# Side-chain swaps in a minibinder against holo-[acyl-carrier-protein] synthase

The target was holo-[acyl-carrier-protein] synthase from an Acidimicrobiaceae bacterium, an enzyme that attaches phosphopantetheine to acyl carrier protein. Its site spanned helices, strands and loops, mixing nonpolar side chains with charged ones, notably arginines.

Target sequence: MSTRSSILFKVVSIRTGIDILEVHRMRESILRTPNLRERLFFESEISFAYARANPYGALAARFCAKEAAMKALGKGMRGARFREIEVIRLPTGEPTLRFFGGAKETFLELGVVSLSVSMSHSETIASALCAFVIDEEVTPRS

Starting binder, 78 residues: DVLRRFEELINRVPDDKKEEAEIGKELFALKIDSYKAMGQEEPLEELDDFLADQTPPVRDDPEKLLEVIELLAEFPDQ

Predicted starting complex, target first:
Amino acid sequence: MSTRSSILFKVVSIRTGIDILEVHRMRESILRTPNLRERLFFESEISFAYARANPYGALAARFCAKEAAMKALGKGMRGARFREIEVIRLPTGEPTLRFFGGAKETFLELGVVSLSVSMSHSETIASALCAFVIDEEVTPRS
Amino acid sequence: DVLRRFEELINRVPDDKKEEAEIGKELFALKIDSYKAMGQEEPLEELDDFLADQTPPVRDDPEKLLEVIELLAEFPDQ
């Protein structure tokens, strides 16, 4: 192999997803169909949410985080499942995501080198944003 | 309407799947509502087109219909 260094561009791409949901929609759905909660969320997420002053706001925010992640994976309406994406908190309190199953396979195939997720809610509205930084292959030039 | 079309399909699942179908209908409705709240019409139209292509198969291939419903409603594995 040649040892001569080529000028390289570090090419990154960014994939994002964003989602909103009215908190009352989450509350109504779970009260109407209680087993929906476990269909959508891991026990860790449920325990965290119900320790909050507004559990349904915390759950709605996590729903939005998972939807945002699915959009960033390119799986939007189908191809990734809520139980394949877990919102966890780092020791710093910062949220991040853990992937399983098909969502994990897609995440690995994309070559994500960094991810960020942000969640917020009021009493009435939840939102989340997910961003992936992807290190693209670099083609030598000149 | 993609939600109405999905409900028509999922109501045709076998009796032993009805409980999972009720949970799945609620999950699907939440997902549709979040897309509507975002104004994301194109993904909803694409899904509606996909479901329209699946609507006739019940008479021809009930296993395929169930597979689509289980995917979209996120039925538990096994």

The binder laid its second helix across the site, while its C-terminal loop ran beside target Arg39 and Arg81. All structures and binding outcomes here were computed, not measured. Each mutant was built by swapping residues in the current lead, initially the starting binder, and its swaps were carried forward only if it outperformed that lead.

## 1. Binder positions 20, 38 and 72

The mutant with lysine in place of Glu20, arginine in place of Met38 and glutamine in place of Leu72 was predicted to bind far worse than the current lead. It could not be placed reliably on the target. Glu20 had formed a salt bridge with target Arg39, Met38 had covered target Ile18, Asp19 and Ile20, and Leu72 had been peripheral. Charge repulsion and lost nonpolar contact were both plausible, inseparable causes.

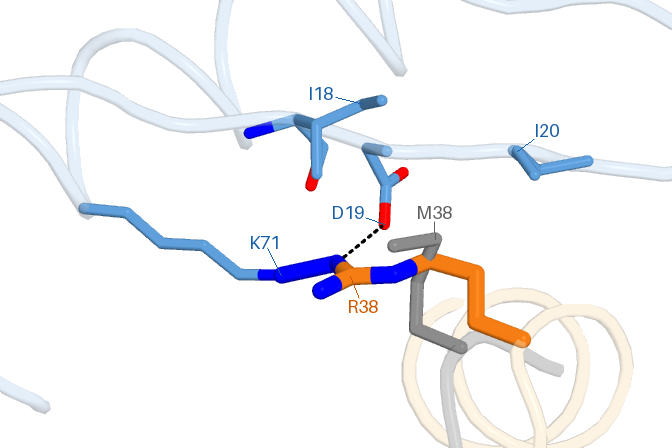
Arginine in place of binder Met38 near target Ile18, Asp19, Ile20 and Lys71, with the old side chain gray, the new one orange and target residues blue. In every panel, a dashed line is a polar contact in that particular model; the description keeps to bonds found in a majority of the models.

## 2. Binder positions 26, 31 and 75

With isoleucine in place of Glu26, asparagine in place of Lys31 and asparagine in place of Phe75, the mutant performed far worse than the current lead in prediction. No dependable binding arrangement emerged. Isoleucine could not reproduce Glu26's hydrogen bond to target Ser29 or salt bridge to target Arg32, and asparagine may have been too short to span target Glu67 and Met77 as Lys31 had. Phe75 had bonded to target Arg81 through its backbone.

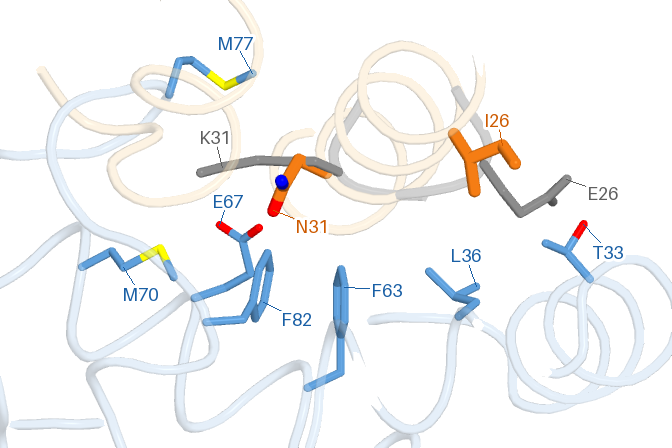
Asparagine in place of binder Lys31 and isoleucine in place of Glu26, overlaid on the earlier pose near target Thr33, Leu36, Glu67 and Met77.

## 3. Binder position 22

When lysine was introduced in place of Glu22, predicted binding was greatly weakened. Both side chains only grazed target Thr33, so local contacts did not explain the drop. Elsewhere, binder Glu20 lost its bridge to target Arg39, and binder Ile23 left target Thr33. Reversing a charge near an arginine-rich surface may have been unfavorable.

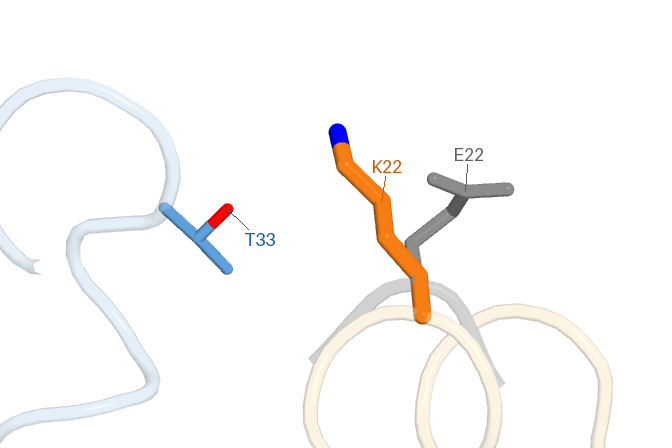
Lysine in place of binder Glu22, beside target Thr33.

## 4. Binder position 30

The mutant carrying glutamine in place of Leu30 was expected to bind far worse, and its position on the target was uncertain. Leu30 had nestled among target Leu21, Arg25, Met26, Ser29 and Phe63. A polar amide in this largely nonpolar pocket would probably shed water without finding adequate hydrogen-bond partners.

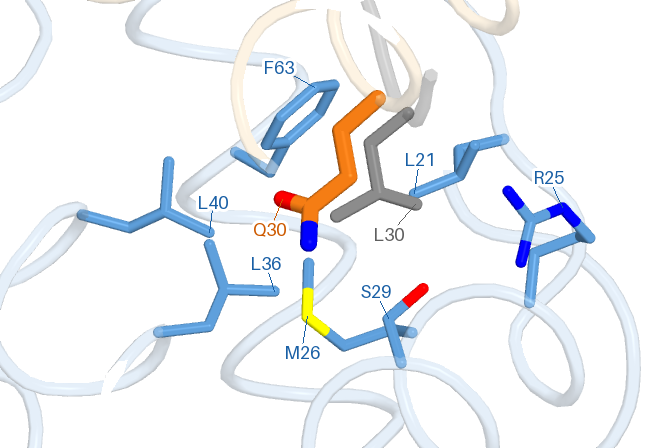
Glutamine in place of binder Leu30, overlaid on the earlier pose among target Leu21, Arg25, Met26, Ser29 and Phe63.

## 5. Binder position 31

Against the target, the mutant with phenylalanine in place of Lys31 scored far below the current lead in modelled binding. The ring kept contact with target Met77 but lost lysine's contact with target Glu67 and its hydrogen bond to the backbone of target Gly76. The binder's Glu20 salt bridge also disappeared. The position seemed to need a charged, hydrogen-bonding tip as well as nonpolar surface.

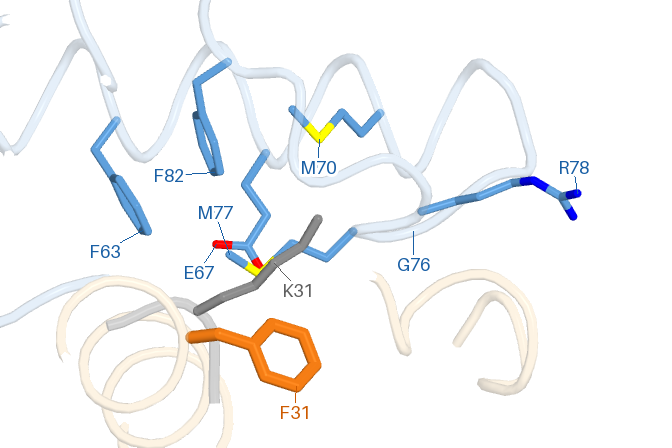
Phenylalanine in place of binder Lys31, near target Glu67, Gly76, Met77 and Phe82.

## 6. Binder position 23

Introducing glycine in place of Ile23 sharply reduced predicted binding. Isoleucine had rested against target Thr33, Asn35, Leu36 and Arg39, whereas glycine merely brushed Arg39, and neighboring binder Glu20 lost its salt bridge. Removing the side chain probably left a gap, and glycine also tends to destabilize helices.

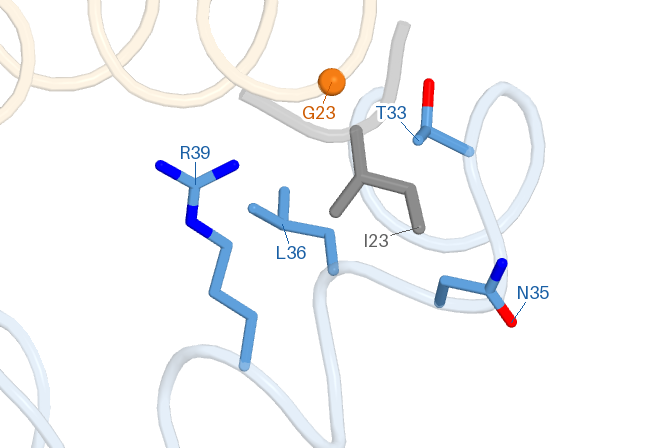
Glycine in place of binder Ile23, facing target Thr33, Asn35, Leu36 and Arg39.

## 7. Binder position 43

The mutant with histidine in place of Pro43 was computed to bind far worse. Proline, in the third helix, had only skimmed target Met77, and histidine made no lasting contact, which explained little. More distant changes, including loss of the binder's Glu20 bridge and of Lys31's contact with target Glu67, suggested that the binder had shifted.

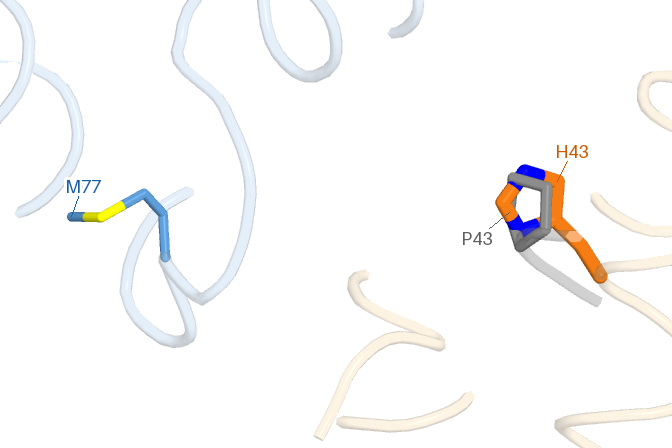
Histidine in place of binder Pro43, with target Met77.

## 8. Binder positions 23, 29 and 74

The mutant combining threonine in place of Ile23, glutamine in place of Ala29 and tyrosine in place of Glu74 fell far short of the current lead in predicted binding. Threonine kept isoleucine's partners, though with less nonpolar surface, and position 29 lost a marginal contact with target Arg25. Tyrosine still lay against target Arg81, but Glu74's backbone-mediated hydrogen bonds to target Arg39, Arg81 and Phe82 were gone. The loop may have been displaced, although no swap was isolated.

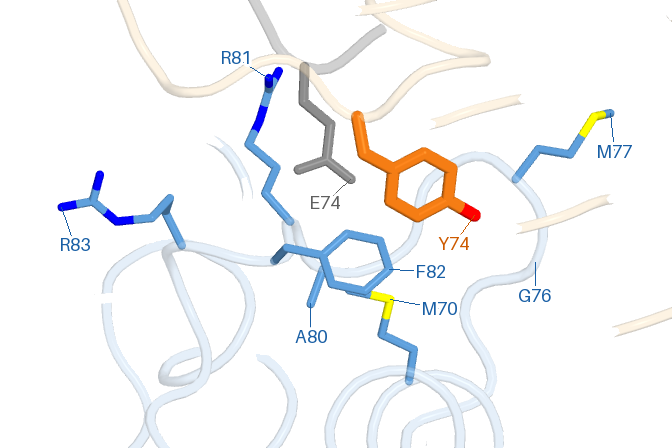
Tyrosine in place of binder Glu74, near target Ala80, Arg81 and Phe82.

## 9. Binder position 33

When phenylalanine was introduced in place of Asp33, predicted binding improved, and this mutant became the current lead. A salt bridge with target Arg25 gave way to ring contact with the same residue. Binder Glu26 gained a hydrogen bond to target Thr33, while binder Lys31 lost its bond to target Gly76. Exposed salt bridges often contribute little, so covering the arginine with an aromatic ring may have been worth more.

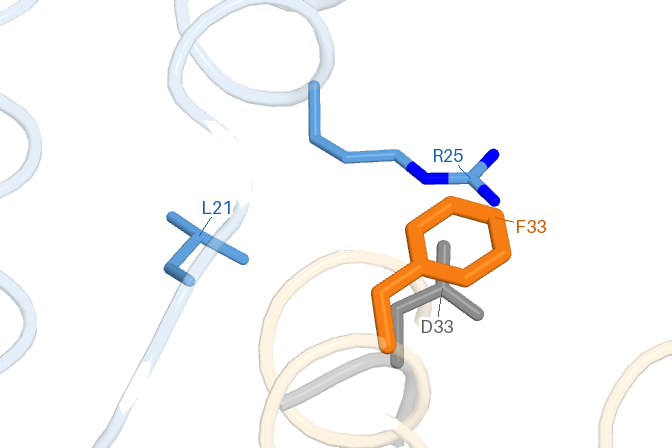
Phenylalanine in place of binder Asp33, beside target Leu21 and Arg25.

## 10. Binder position 75

The mutant with tyrosine in place of Phe75 was predicted to bind far worse than the current lead, which now carried Phe33. Tyrosine made only glancing contact with target Arg39, Ala80 and Arg81, and the backbones of binder residues 74 and 75 both lost their hydrogen bonds to Arg81. Accommodating the added hydroxyl may have pushed the loop out of position.

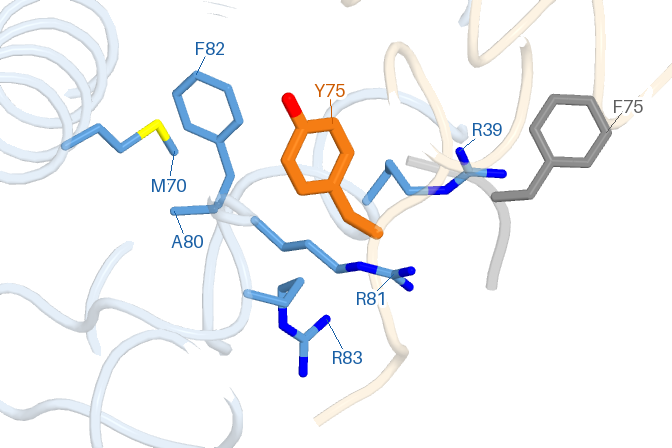
Tyrosine in place of binder Phe75 near target Arg39, Ala80 and Arg81, with the old binder overlaid on the new pose.

## 11. Binder positions 37, 43 and 77

With tyrosine in place of Ala37, tryptophan in place of Pro43 and glutamine in place of Asp77, the mutant performed far worse than the current lead in modelled binding. Tyrosine extended alanine's contact with target Ile20 to target Glu22 and Ile125, while the other new residues hardly engaged. Binder Lys31 gained a salt bridge with target Glu67 but left target Met77, and the binder's Glu20 bridge broke. Added contacts apparently did not offset these losses.

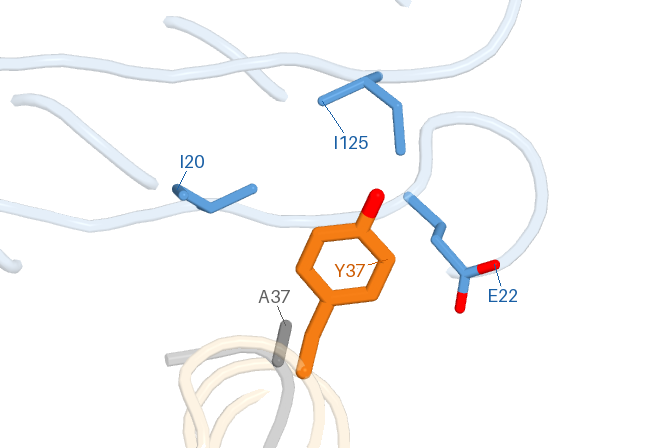
Tyrosine in place of binder Ala37, near target Ile20, Glu22 and Ile125.

## 12. Binder position 20

Introducing isoleucine in place of Glu20 greatly weakened predicted binding. The salt bridge with target Arg39 dwindled to a faint contact, and binder Glu26 lost its hydrogen bond to target Thr33. This single swap suggested that Arg39, unlike target Arg25, needed an acidic partner.

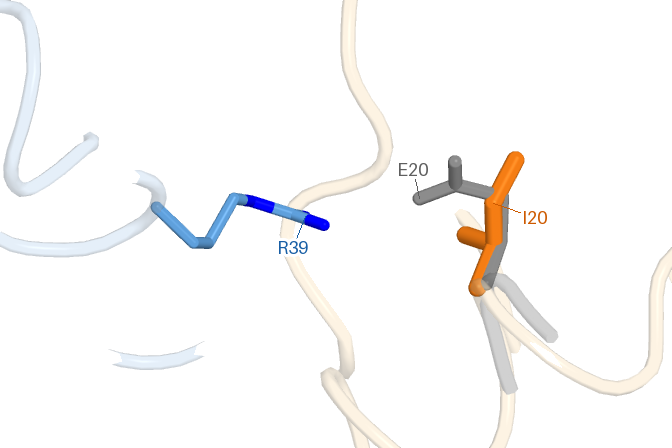
Isoleucine in place of binder Glu20, beside target Arg39.

## 13. Binder positions 22, 26 and 30

The mutant with arginine in place of Glu22, arginine in place of Glu26 and phenylalanine in place of Leu30 was expected to bind far worse. Modelling found no trustworthy complex. Glu22 had been peripheral, but Glu26 had paired with target Arg32, which arginine would likely repel. Phenylalanine may also have crowded the pocket beside target Phe63.

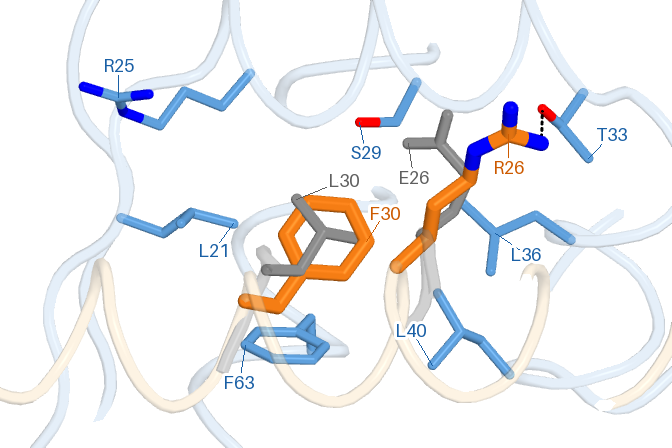
Phenylalanine in place of binder Leu30 and arginine in place of Glu26, with target Leu21, Arg25, Ser29, Thr33 and Phe63.

## 14. Binder positions 27, 50 and 73

The mutant bearing isoleucine in place of Leu27, glutamate in place of Phe50 and valine in place of Ala73 fared far worse than the current lead in prediction. Isoleucine added target Leu36 and Arg39 to leucine's contacts with target Leu40 and Phe82, and glutamate formed a new salt bridge with target Arg78. However, position 73 lost its backbone hydrogen bond to target Arg39, and binder residues 74 and 75 lost theirs to target Arg81. The loosened loop plausibly outweighed the gains.

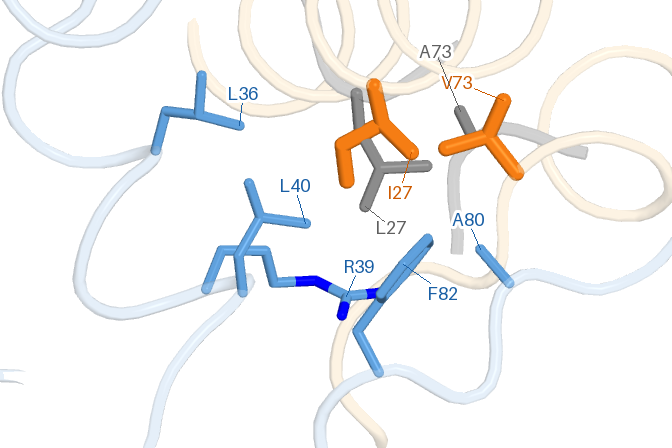
Isoleucine in place of binder Leu27 and valine in place of Ala73, near target Leu36, Arg39, Leu40, Ala80 and Phe82.

## 15. Binder positions 38, 43 and 72

When isoleucine in place of Met38, methionine in place of Pro43 and tryptophan in place of Leu72 were introduced, predicted binding dropped steeply. Isoleucine missed target Ile18, and the new methionine found no stable partner. Tryptophan contacted target Met77, whereas leucine had met target Arg78. Binder Lys31 again bridged to target Glu67 but lost Met77, perhaps displaced by the large ring.

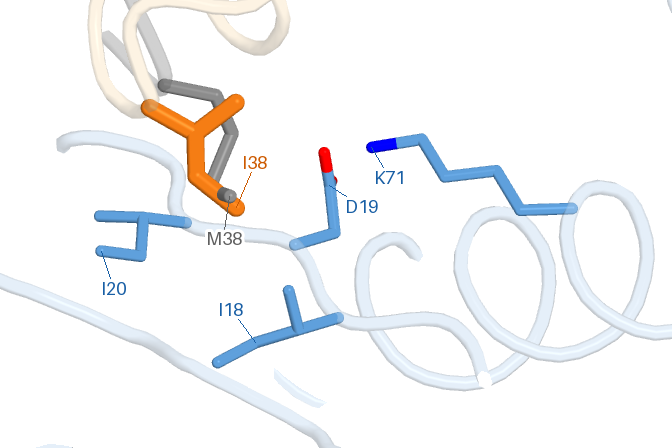
Isoleucine in place of binder Met38, near target Ile18, Asp19, Ile20 and Lys71.

## 16. Binder positions 31, 37 and 74

The mutant with arginine in place of Lys31, leucine in place of Ala37 and asparagine in place of Glu74 was predicted to bind better, and became the current lead. Arginine formed a salt bridge with target Glu67 and reached target Phe63 while keeping lysine's hold on target Met77 and Phe82. Leucine contacted target Leu21 as well as Ile20. Asparagine retained the hydrogen bonds to target Arg39 and Phe82, though not to Arg81. No swap could be credited alone.

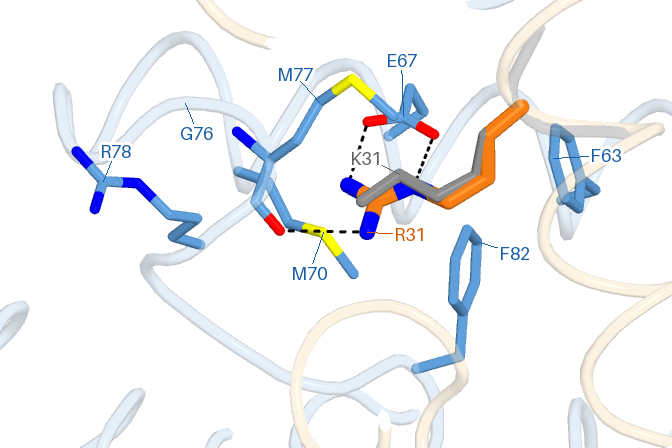
Arginine in place of binder Lys31, among target Phe63, Glu67, Met77 and Phe82.

## The final design and the target's preferences

The best design overall was mutant 16, which differed from the start by Arg31, Phe33, Leu37 and Asn74. Its interface was modelled with confidence, and it was predicted to bind far better than the starting binder.

Final sequence: DVLRRFEELINRVPDDKKEEAEIGKELFALRIFSYKLMGQEEPLEELDDFLADQTPPVRDDPEKLLEVIELLANFPDQ

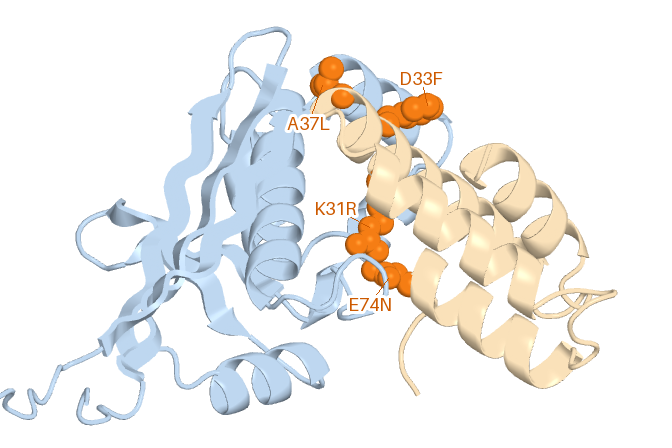
The final complex, with the target pale blue, the binder pale orange and side chains that differ from the start as orange spheres.

The predictions favored a second helix with nonpolar side chains at binder positions 23, 27, 30 and 38, especially Ile23 against target Leu36 and Leu30 in the pocket beside target Phe63. They favored binder Glu20 opposite target Arg39, and an aromatic ring at position 33 against target Arg25. Position 31 appeared to need a long, basic side chain able to engage both target Glu67 and Met77. Support for binder Glu26 opposite target Arg32, and for Leu27, Leu37, Met38 and Asn74, was less direct, coming from combined swaps.

The predictions also favored keeping the backbone of binder residues 73 to 75 bonded to target Arg39 and Arg81, with phenylalanine rather than tyrosine at 75. They argued against reversing the charge of binder residues 20, 22 or 26, stripping the side chain from 23, making 30 polar, or replacing Pro43, despite its slight contact with the target.